# An antibody Fv against a MoaD/ThiS family protein

The target is a MoaD/ThiS family protein from Micrococcales, one of a group of small sulfur carriers with a ubiquitin-like fold. The site examined here spans a face of its β-sheet, the neighbouring loops, part of a helix and the C-terminal tail.

Target sequence: MPQIRVRFFAAAREAFGTKESTAAASTIDELMTTLTKDASTEATTVISRSSFLVNAVAATDPQAPLSEGDTVDVLPPFAGG

Starting Fv: VH: QVQLQESGPGLVKPSETLSLTCTVSGFNIKKYFIHWVRQAPGKGLEWLGVIDYDGDAFYNTPFTSRLTISVDTSKNQFSLKLSSVTAADTAVYYCARGGWDYMDHWGQGTLVTVSS VL: EIVLTQSPDFQSVTPKEKVTITCRASQSVSKELHWYQQKPDQSPKLLIKHASTLESGIPSRFSGSGSGTDFTLTINSLEAEDAATYYCQQSFRLPFTFGQGTKLEIK

Co-folded model of the target and the binder:
């Protein structure tokens, strides 16, 4: 499982209570599942509406592969949605 | 009501630093991004960068060595500094609120002229 | 970076007519394409987000369509107040970019 650096912005930072985290995931879909596993309803909602960048490139395919050391930015469109 | 107001000097000399502030109100700044966009007279829009409340910023590539975007949370102010300016930096400068992707509220803009 | 090319650069139009403006991206931007209106001496105003979603408070005569590289802004039954410059903007890849603008004038 690749180790992914996750950065949270704006409403995502507020909902998760941190600006960054790490997670093991091979795809964006797995990353979303991992991040929301024990998350509040608010944080789960924010993740479901957020854009993701993988190394500064938009990731629109939830099955797109992730690699060891990738940085994923969690970028919500608007606060609370 | 959502408000954004840019302020700063109207005239800056070449080689000096352009400094602007954007004072915001009427929304929870922790949940939005602030973008900076400029428009040279008679020209189109040019995206400069974006910042969140915690001060993490992303910059347009040509500006990475000259541009700093920052926030002062105690004043609800976002700031832009552009160093080593030339006449090509003469423009109306806007701050705008949005999500990551698009800007739904814009300030009225402030004209900065770079002239010796 | 992704270049957005708008067509036409300028158009003189008659009230009540349908106006179509295009935006073509140098590479796919999926649906991450947004439209702004800028009236003379005013700030830009968001019209359309994510290619086709109308922003709240914008008249229904405005609509957007497209995906990938080819996008269209349509104004059905043009009004005099629609005289403005229109910009497309992509948010698919940093740095974000704008099209060069399309200026509409009323005949």
């Amino acid at each position: 499982m690749p180790q992914i650096r996750v950065r949270f912005f704006a409403a995502a930072r507020e909902a998760f209570g941190t600006k960054e985290s790490t997670a093991a995931a091979s795809t964006i879909d797995e990353l979303m599942t991992t991040l929301t596993k024990d998350a509040s309803t608010e944080a789960t909602t924010v993740i479901s509406r957020s854009s993701f960048l993988v190394n500064a490139v938009a990731a629109t395919d939830p099955q797109a592969p992730l690699s060891e050391g990738d940085t994923v930015d969690v970028l919500p469109p608007f606060a609370g949605g | 009501q959502v408000q954004l107001q840019e302020s700063g000097p109207g005239l800056v000399k070449p080689s000096e630093t352009l400094s602007l502030t954007c004072t915001v109100s009427g929304f929870n700044i922790k949940k939005y991004f602030i973008h900076w966009v400029r428009q040279a007279p008679g020209k189109g829009l040019e995206w400069l960068g974006v910042i969140d409340y915690d001060g993490d910023a992303f910059y347009n590539t040509p500006f990475t060595s000259r541009l700093t975007i920052s926030v002062d949370t105690s004043k609800n102010q976002f700031s832009l500094k552009l160093s080593s300016v030339t006449a090509a930096d003469t423009a109306v400068y806007y701050c705008a609120r949005g999500g990551w992707d698009y800007m739904d509220h814009w300030g009225q803009g402030t004209l900065v002229t770079v002239s010796s | 970076e992704i270049v957005l090319t708008q067509s036409p650069d300028f158009q003189s139009v008659t009230p009540k007519e349908k106006v179509t403006i295009t935006c073509r991206a140098s590479q796919s931007v999926s649906k991450e394409l947004h439209w702004y209106q800028q009236k003379p001496d005013q700030s830009p105003k968001l019209l359309i987000k994510h290619a086709s979603t109308l922003e709240s408070g914008i008249p229904s005569r405005f609509s957007g369509s497209g995906s990938g590289t080819d996008f269209t802004l349509t104004i059905n039954s043009l009004e005099a107040e629609d005289a403005a410059t229109y910009y497309c903007q992509q948010s698919f890849r940093l740095p974000f970019t704008f099209g060069q603008g399309t200026k509409l004038e009323i005949k």

Binder residues are marked VH or VL and numbered sequentially along each chain, not by an antibody numbering scheme. All structures are predictions, and every change in binding is computed from them rather than measured. Each trial mutates the parent sequence, the best design up to that point, and mutations are carried forward only where stated.

## The CDR-H1, CDR-H3 and CDR-L3 loops

The first trial, VH G99K + VL F92L, puts a long cationic side chain into CDR-H3 and replaces an aromatic ring in CDR-L3 with leucine. The starting Fv cannot be placed reliably on the target, so the contacts of its residues are unknown. With this pair, the binder is expected to bind less tightly. The variant's placement is also uncertain, and neither mutation can be singled out.

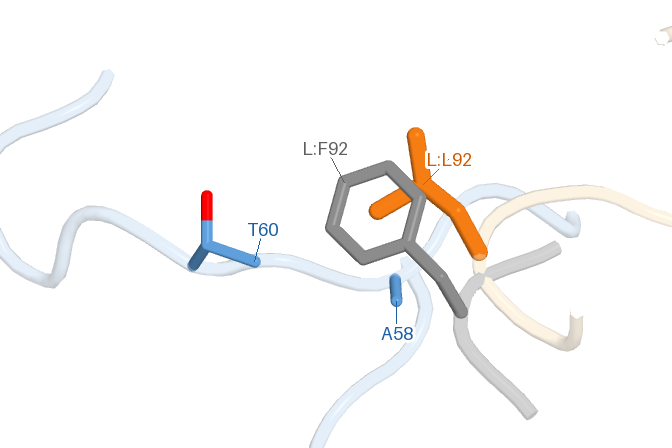
VL F92L near target A58 and T60, with the old side chain in gray, the new one in orange and target residues in blue. Throughout, dashed lines are the polar contacts of just the one model drawn; the text goes by what most predictions agree on, which may be fewer bonds.

VH G98Y + VH G99M gives bulky side chains to adjacent glycines in CDR-H3. Predicted binding is weaker than that of the parent sequence. No dependable pose emerges, though the loop may need the flexibility or small size of glycine at one or both positions.

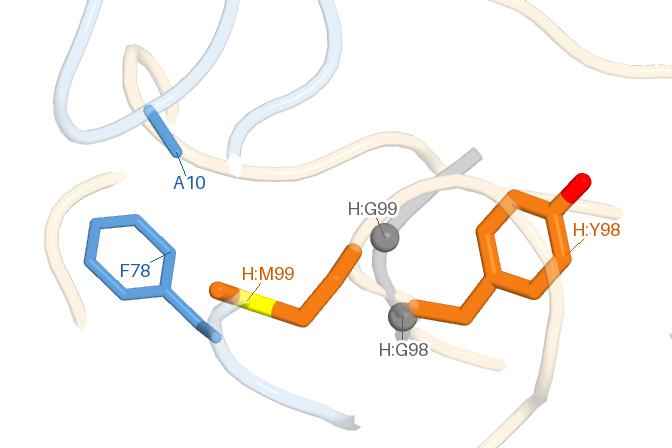
VH G98Y + VH G99M with target A10 and F78, the old binder laid onto the new pose.

VH Y32N exchanges a CDR-H1 ring for a small amide. This variant is predicted to bind the target about as well as the parent sequence. Its pose remains unsettled, so the result says little about what the ring does.

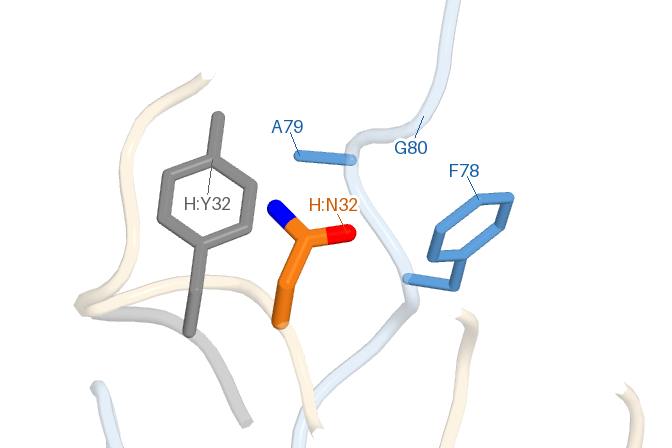
VH Y32N with target F78, A79 and G80.

VH K31Q + VH F33D removes a positive charge from CDR-H1 and turns a nearby phenylalanine into an acid. With both applied, modelled binding is reduced. Loss of hydrophobic surface is a plausible cause, but there are no trustworthy contacts to confirm it.

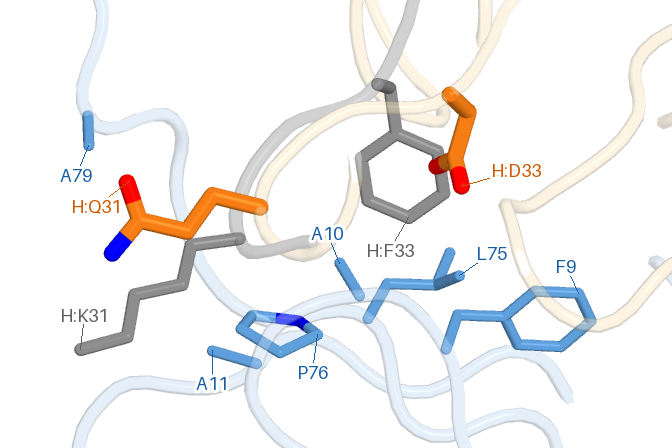
VH K31Q + VH F33D with target F9, A10, A11, L75, P76 and A79.

VH W100R + VL L94Y replaces the CDR-H3 indole with a charged group and enlarges a CDR-L3 side chain. The resulting binder is expected to bind less tightly. Its position on the target is again unresolved, and the cost could come from either chain.

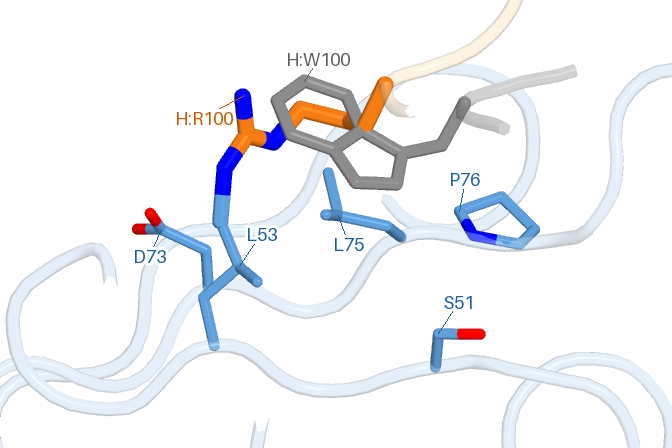
VH W100R with target S51, L53, D73, L75 and P76.

VH K31D reverses the charge of a CDR-H1 lysine whose contacts are unknown. Computed binding is stronger than that of the parent sequence, and the mutation is carried forward. The Fv now takes a well-defined pose in which VH D31 only grazes target F78 and A79. Such light contact hardly explains the gain, which may owe more to removing lysine than to adding aspartate.

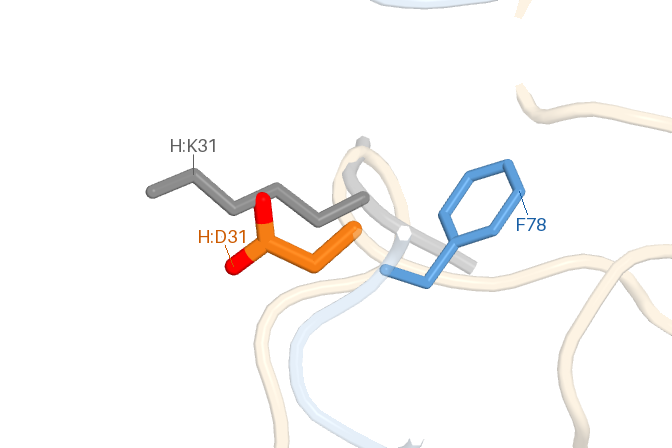
VH K31D with target F78, the old binder laid onto the new pose.

## CDR-H2 and the target helix

VH D54L replaces an aspartate that lies against target R13 and forms a salt bridge with it. The variant is predicted to bind far better and becomes the parent sequence. VH L54 rests on target A10, R13 and E14, and its neighbours gain packing as well: VH D52 with target A10, VH Y53 with target E14, and VH D56 with target R13. Leucine probably suits the alanine methyl and the aliphatic stems of the charged helix residues. Removing an acid from an already acidic loop may also ease its approach to target E14.

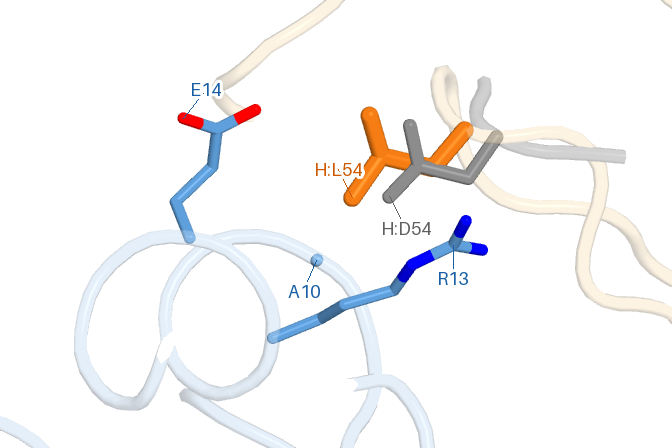
VH D54L with target A10, R13 and E14.

VH D52M alters an aspartate that touches target A10 and hydrogen-bonds to its backbone. With this mutation applied, predicted binding is greatly reduced. Methionine contacts target F9 and A10, but the hydrogen bond is gone. Although VH Y32 picks up target A79, VH F33 loses target F9, VH D56 loses target R13 and VH F58 loses target D73. The short polar side chain appears to anchor the loop in a way that a longer, nonpolar one cannot.

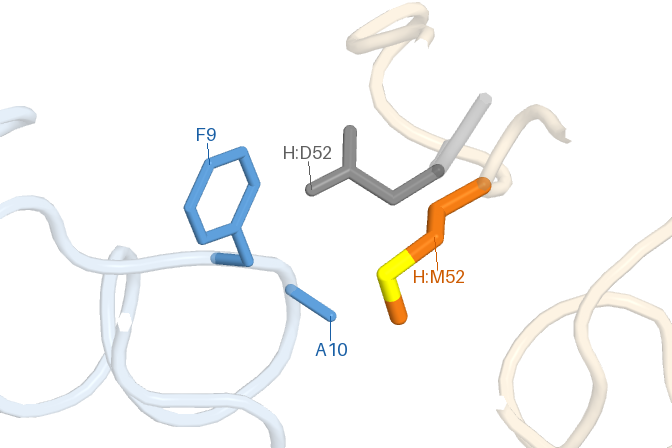
VH D52M with target F9 and A10.

## CDR-H3 and the target tail

VH G99F adds a ring where glycine only brushes target F78. The binder is expected to bind less tightly. Phenylalanine lies along target F78, A79 and G80, while VH F33 loses its packing with target L75. Bulk here may gain contact with the tail at the expense of fit against the sheet. That reading agrees with the earlier lysine and methionine variants, although both carried a second mutation.

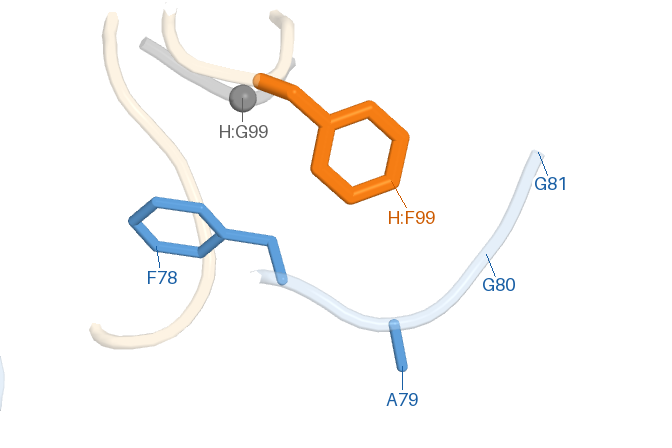
VH G99F with target F78, A79, G80 and G81.

VH Y102T shortens a tyrosine that leans on target F78. Computed binding is on par with that of the parent sequence. Threonine makes no lasting contact with the target, so the ring's contribution seems dispensable, perhaps because VH Y32 also meets target F78.

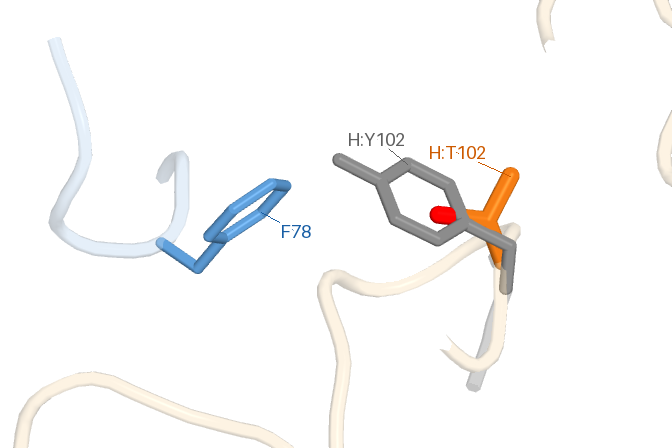
VH Y102T with target F78.

## The sheet face and its borders

VH F58L + VL E32L changes a CDR-H2 phenylalanine that sits on target F9, L53 and D73, along with a CDR-L1 glutamate that has no consistent target contact. This variant is predicted to bind better, and both mutations enter the parent sequence. VH L58 keeps only target F9, VL L32 lightly touches target A58, and VH W100 gains a hydrogen bond to target S51. A smaller side chain on the sheet or the loss of a charge at the rim could let the Fv settle more favorably, but the trial does not separate these effects.

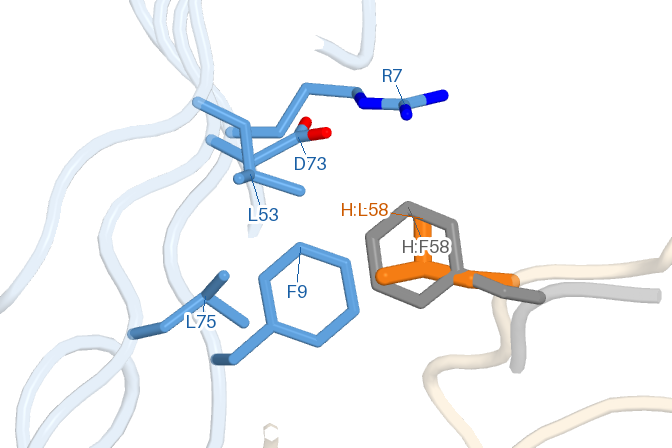
VH F58L with target R7, F9, L53, D73 and L75.

VH F33Y + VL S30E adds a hydroxyl to a ring packed against target F9 and L75, and replaces a serine that just reaches target T60. With both applied, modelled binding is maintained. VH Y33 keeps target L75 and hydrogen-bonds to the backbone of target P76, but no longer packs against target F9. VL E30 hydrogen-bonds to target T60. The new bonds may only repay the lost packing and the cost of taking polar groups out of water.

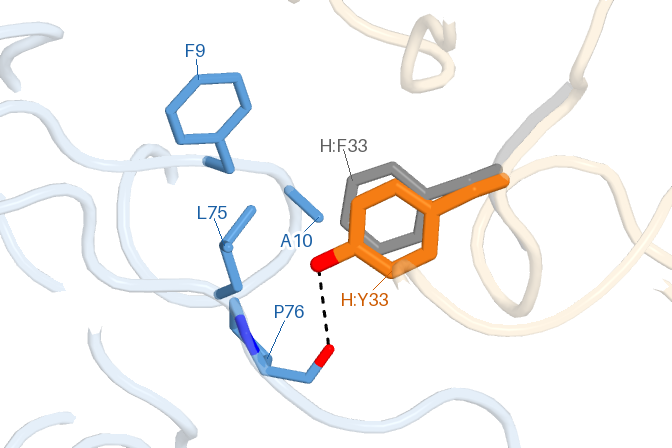
VH F33Y with target F9, A10, L75 and P76.

VH Y32W enlarges a ring that rests on target F78. The binder is expected to bind just as tightly. Tryptophan keeps that contact and extends to target G80, but a glycine in a probably mobile tail may offer little useful surface.

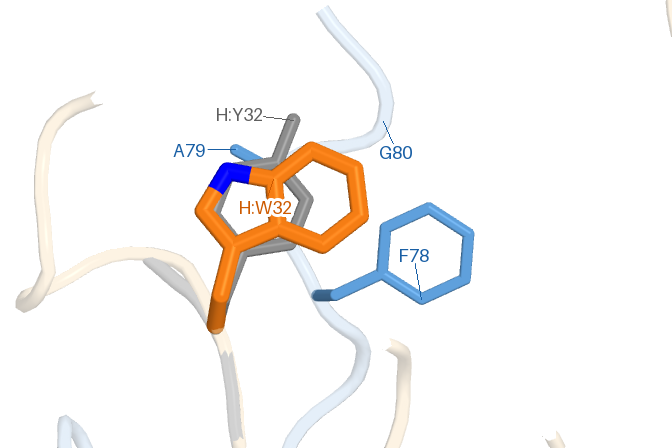
VH Y32W with target F78, A79 and G80.

VH Y53D + VL L94V alters separate patches. VH Y53 contacts target A10 and E14 and hydrogen-bonds to the latter, while VL L94 covers target L53 and A56 and shares a backbone hydrogen bond with that alanine. Predicted binding is comparable to that of the parent sequence. VH D53 puts a like charge near target E14, which may be offset by a new salt bridge from VH K30 to the same glutamate. VL V94 loses target L53 but keeps both the packing and the backbone bond with target A56.

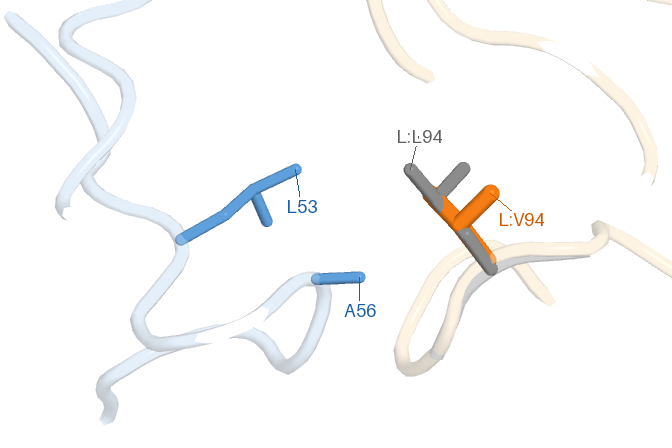
VL L94V with target L53 and A56.

## Around target F78 and A79

VH D104V replaces a CDR-H3 aspartate in marginal contact with target F78. The variant is predicted to bind about the same. Valine does pack against the ring, which suggests that further hydrophobic contact with this residue is worth little.

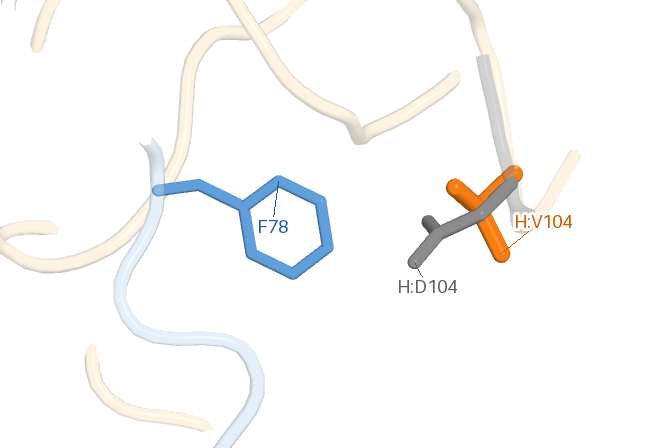
VH D104V with target F78.

VH D104G removes the same aspartate side chain from beside target F78. With glycine in place, computed binding is essentially unchanged. VH G104 has no persistent target contact, and VH D31 loses its packing with target A79. Together with the valine result, this implies that neither charge nor size matters much at VH position 104.

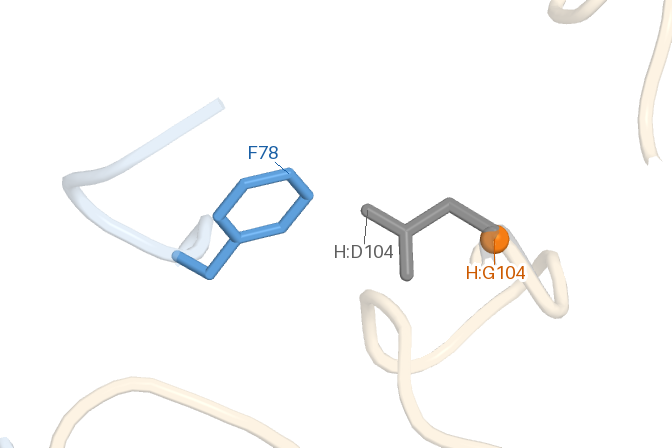
VH D104G with target F78.

VH D31G removes the CDR-H1 aspartate, which in the current parent sequence lies against target A79. The binder is expected to bind just as tightly. Glycine instead forms a backbone-to-backbone hydrogen bond with that alanine. The acid thus seems unnecessary, consistent with the earlier gain coming from the loss of lysine. The glutamine variant also lacked lysine, but VH F33D may have masked any benefit there.

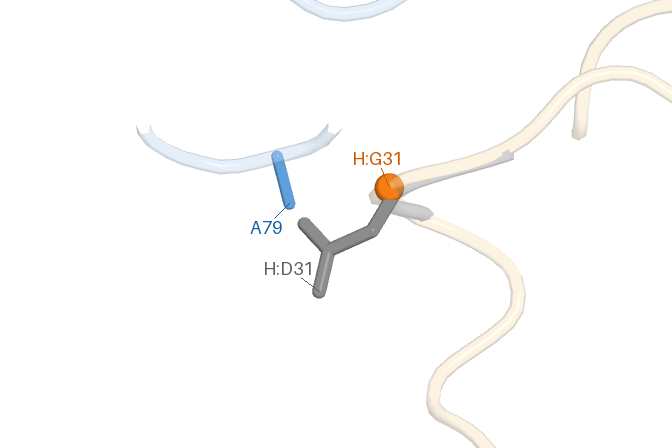
VH D31G with target A79.

## The interface as a whole

The best design in the series carries VH K31D + VH D54L + VH F58L + VL E32L. It has a confidently modelled interface and is predicted to bind far more strongly than the starting Fv.

Its sequence: VH: QVQLQESGPGLVKPSETLSLTCTVSGFNIKDYFIHWVRQAPGKGLEWLGVIDYLGDALYNTPFTSRLTISVDTSKNQFSLKLSSVTAADTAVYYCARGGWDYMDHWGQGTLVTVSS VL: EIVLTQSPDFQSVTPKEKVTITCRASQSVSKLLHWYQQKPDQSPKLLIKHASTLESGIPSRFSGSGSGTDFTLTINSLEAEDAATYYCQQSFRLPFTFGQGTKLEIK

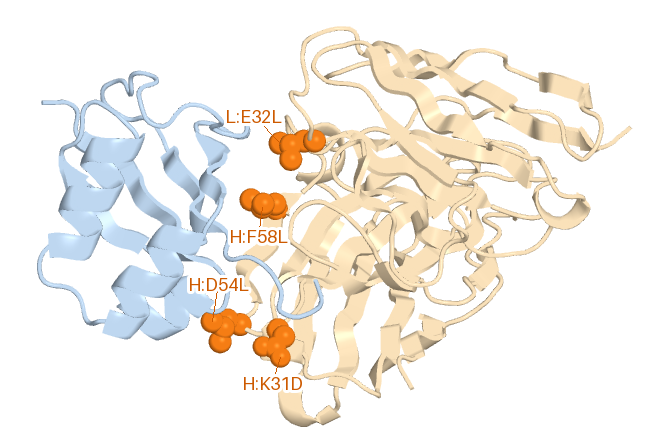
The whole final complex, with the target in pale blue, the binder in pale orange and the side chains that differ from the start as orange spheres.

At the target helix and the loop before it, the predictions favor a hydrophobic side chain beside a short polar anchor. Leucine at VH position 54, against target A10 and R13, is much preferred to a salt-bridging aspartate. VH position 52, by contrast, favors the aspartate that bonds to the backbone of target A10. VH Y53 adds a hydrogen bond to target E14, and VH D56 a salt bridge to target R13.

On the sheet, the favored design offers mostly nonpolar side chains: VH F33 against target F9 and L75, VH L58 against target F9, and VH W100 across target S51, L53 and L75. VL F92, R93 and L94 run along target A56 to A58, with a backbone hydrogen bond at each end. Mutations in these patches come only in pairs, so the individual preferences are less certain.

Near the target tail, VH positions 32, 102 and 104 tolerate the substitutions tried, and extra packing brings no predicted benefit. The predictions argue against lysine at VH position 31, bulk in place of VH G99, and a long nonpolar replacement for VH D52. Added contact is not favored when it displaces neighbouring residues from the sheet or the helix.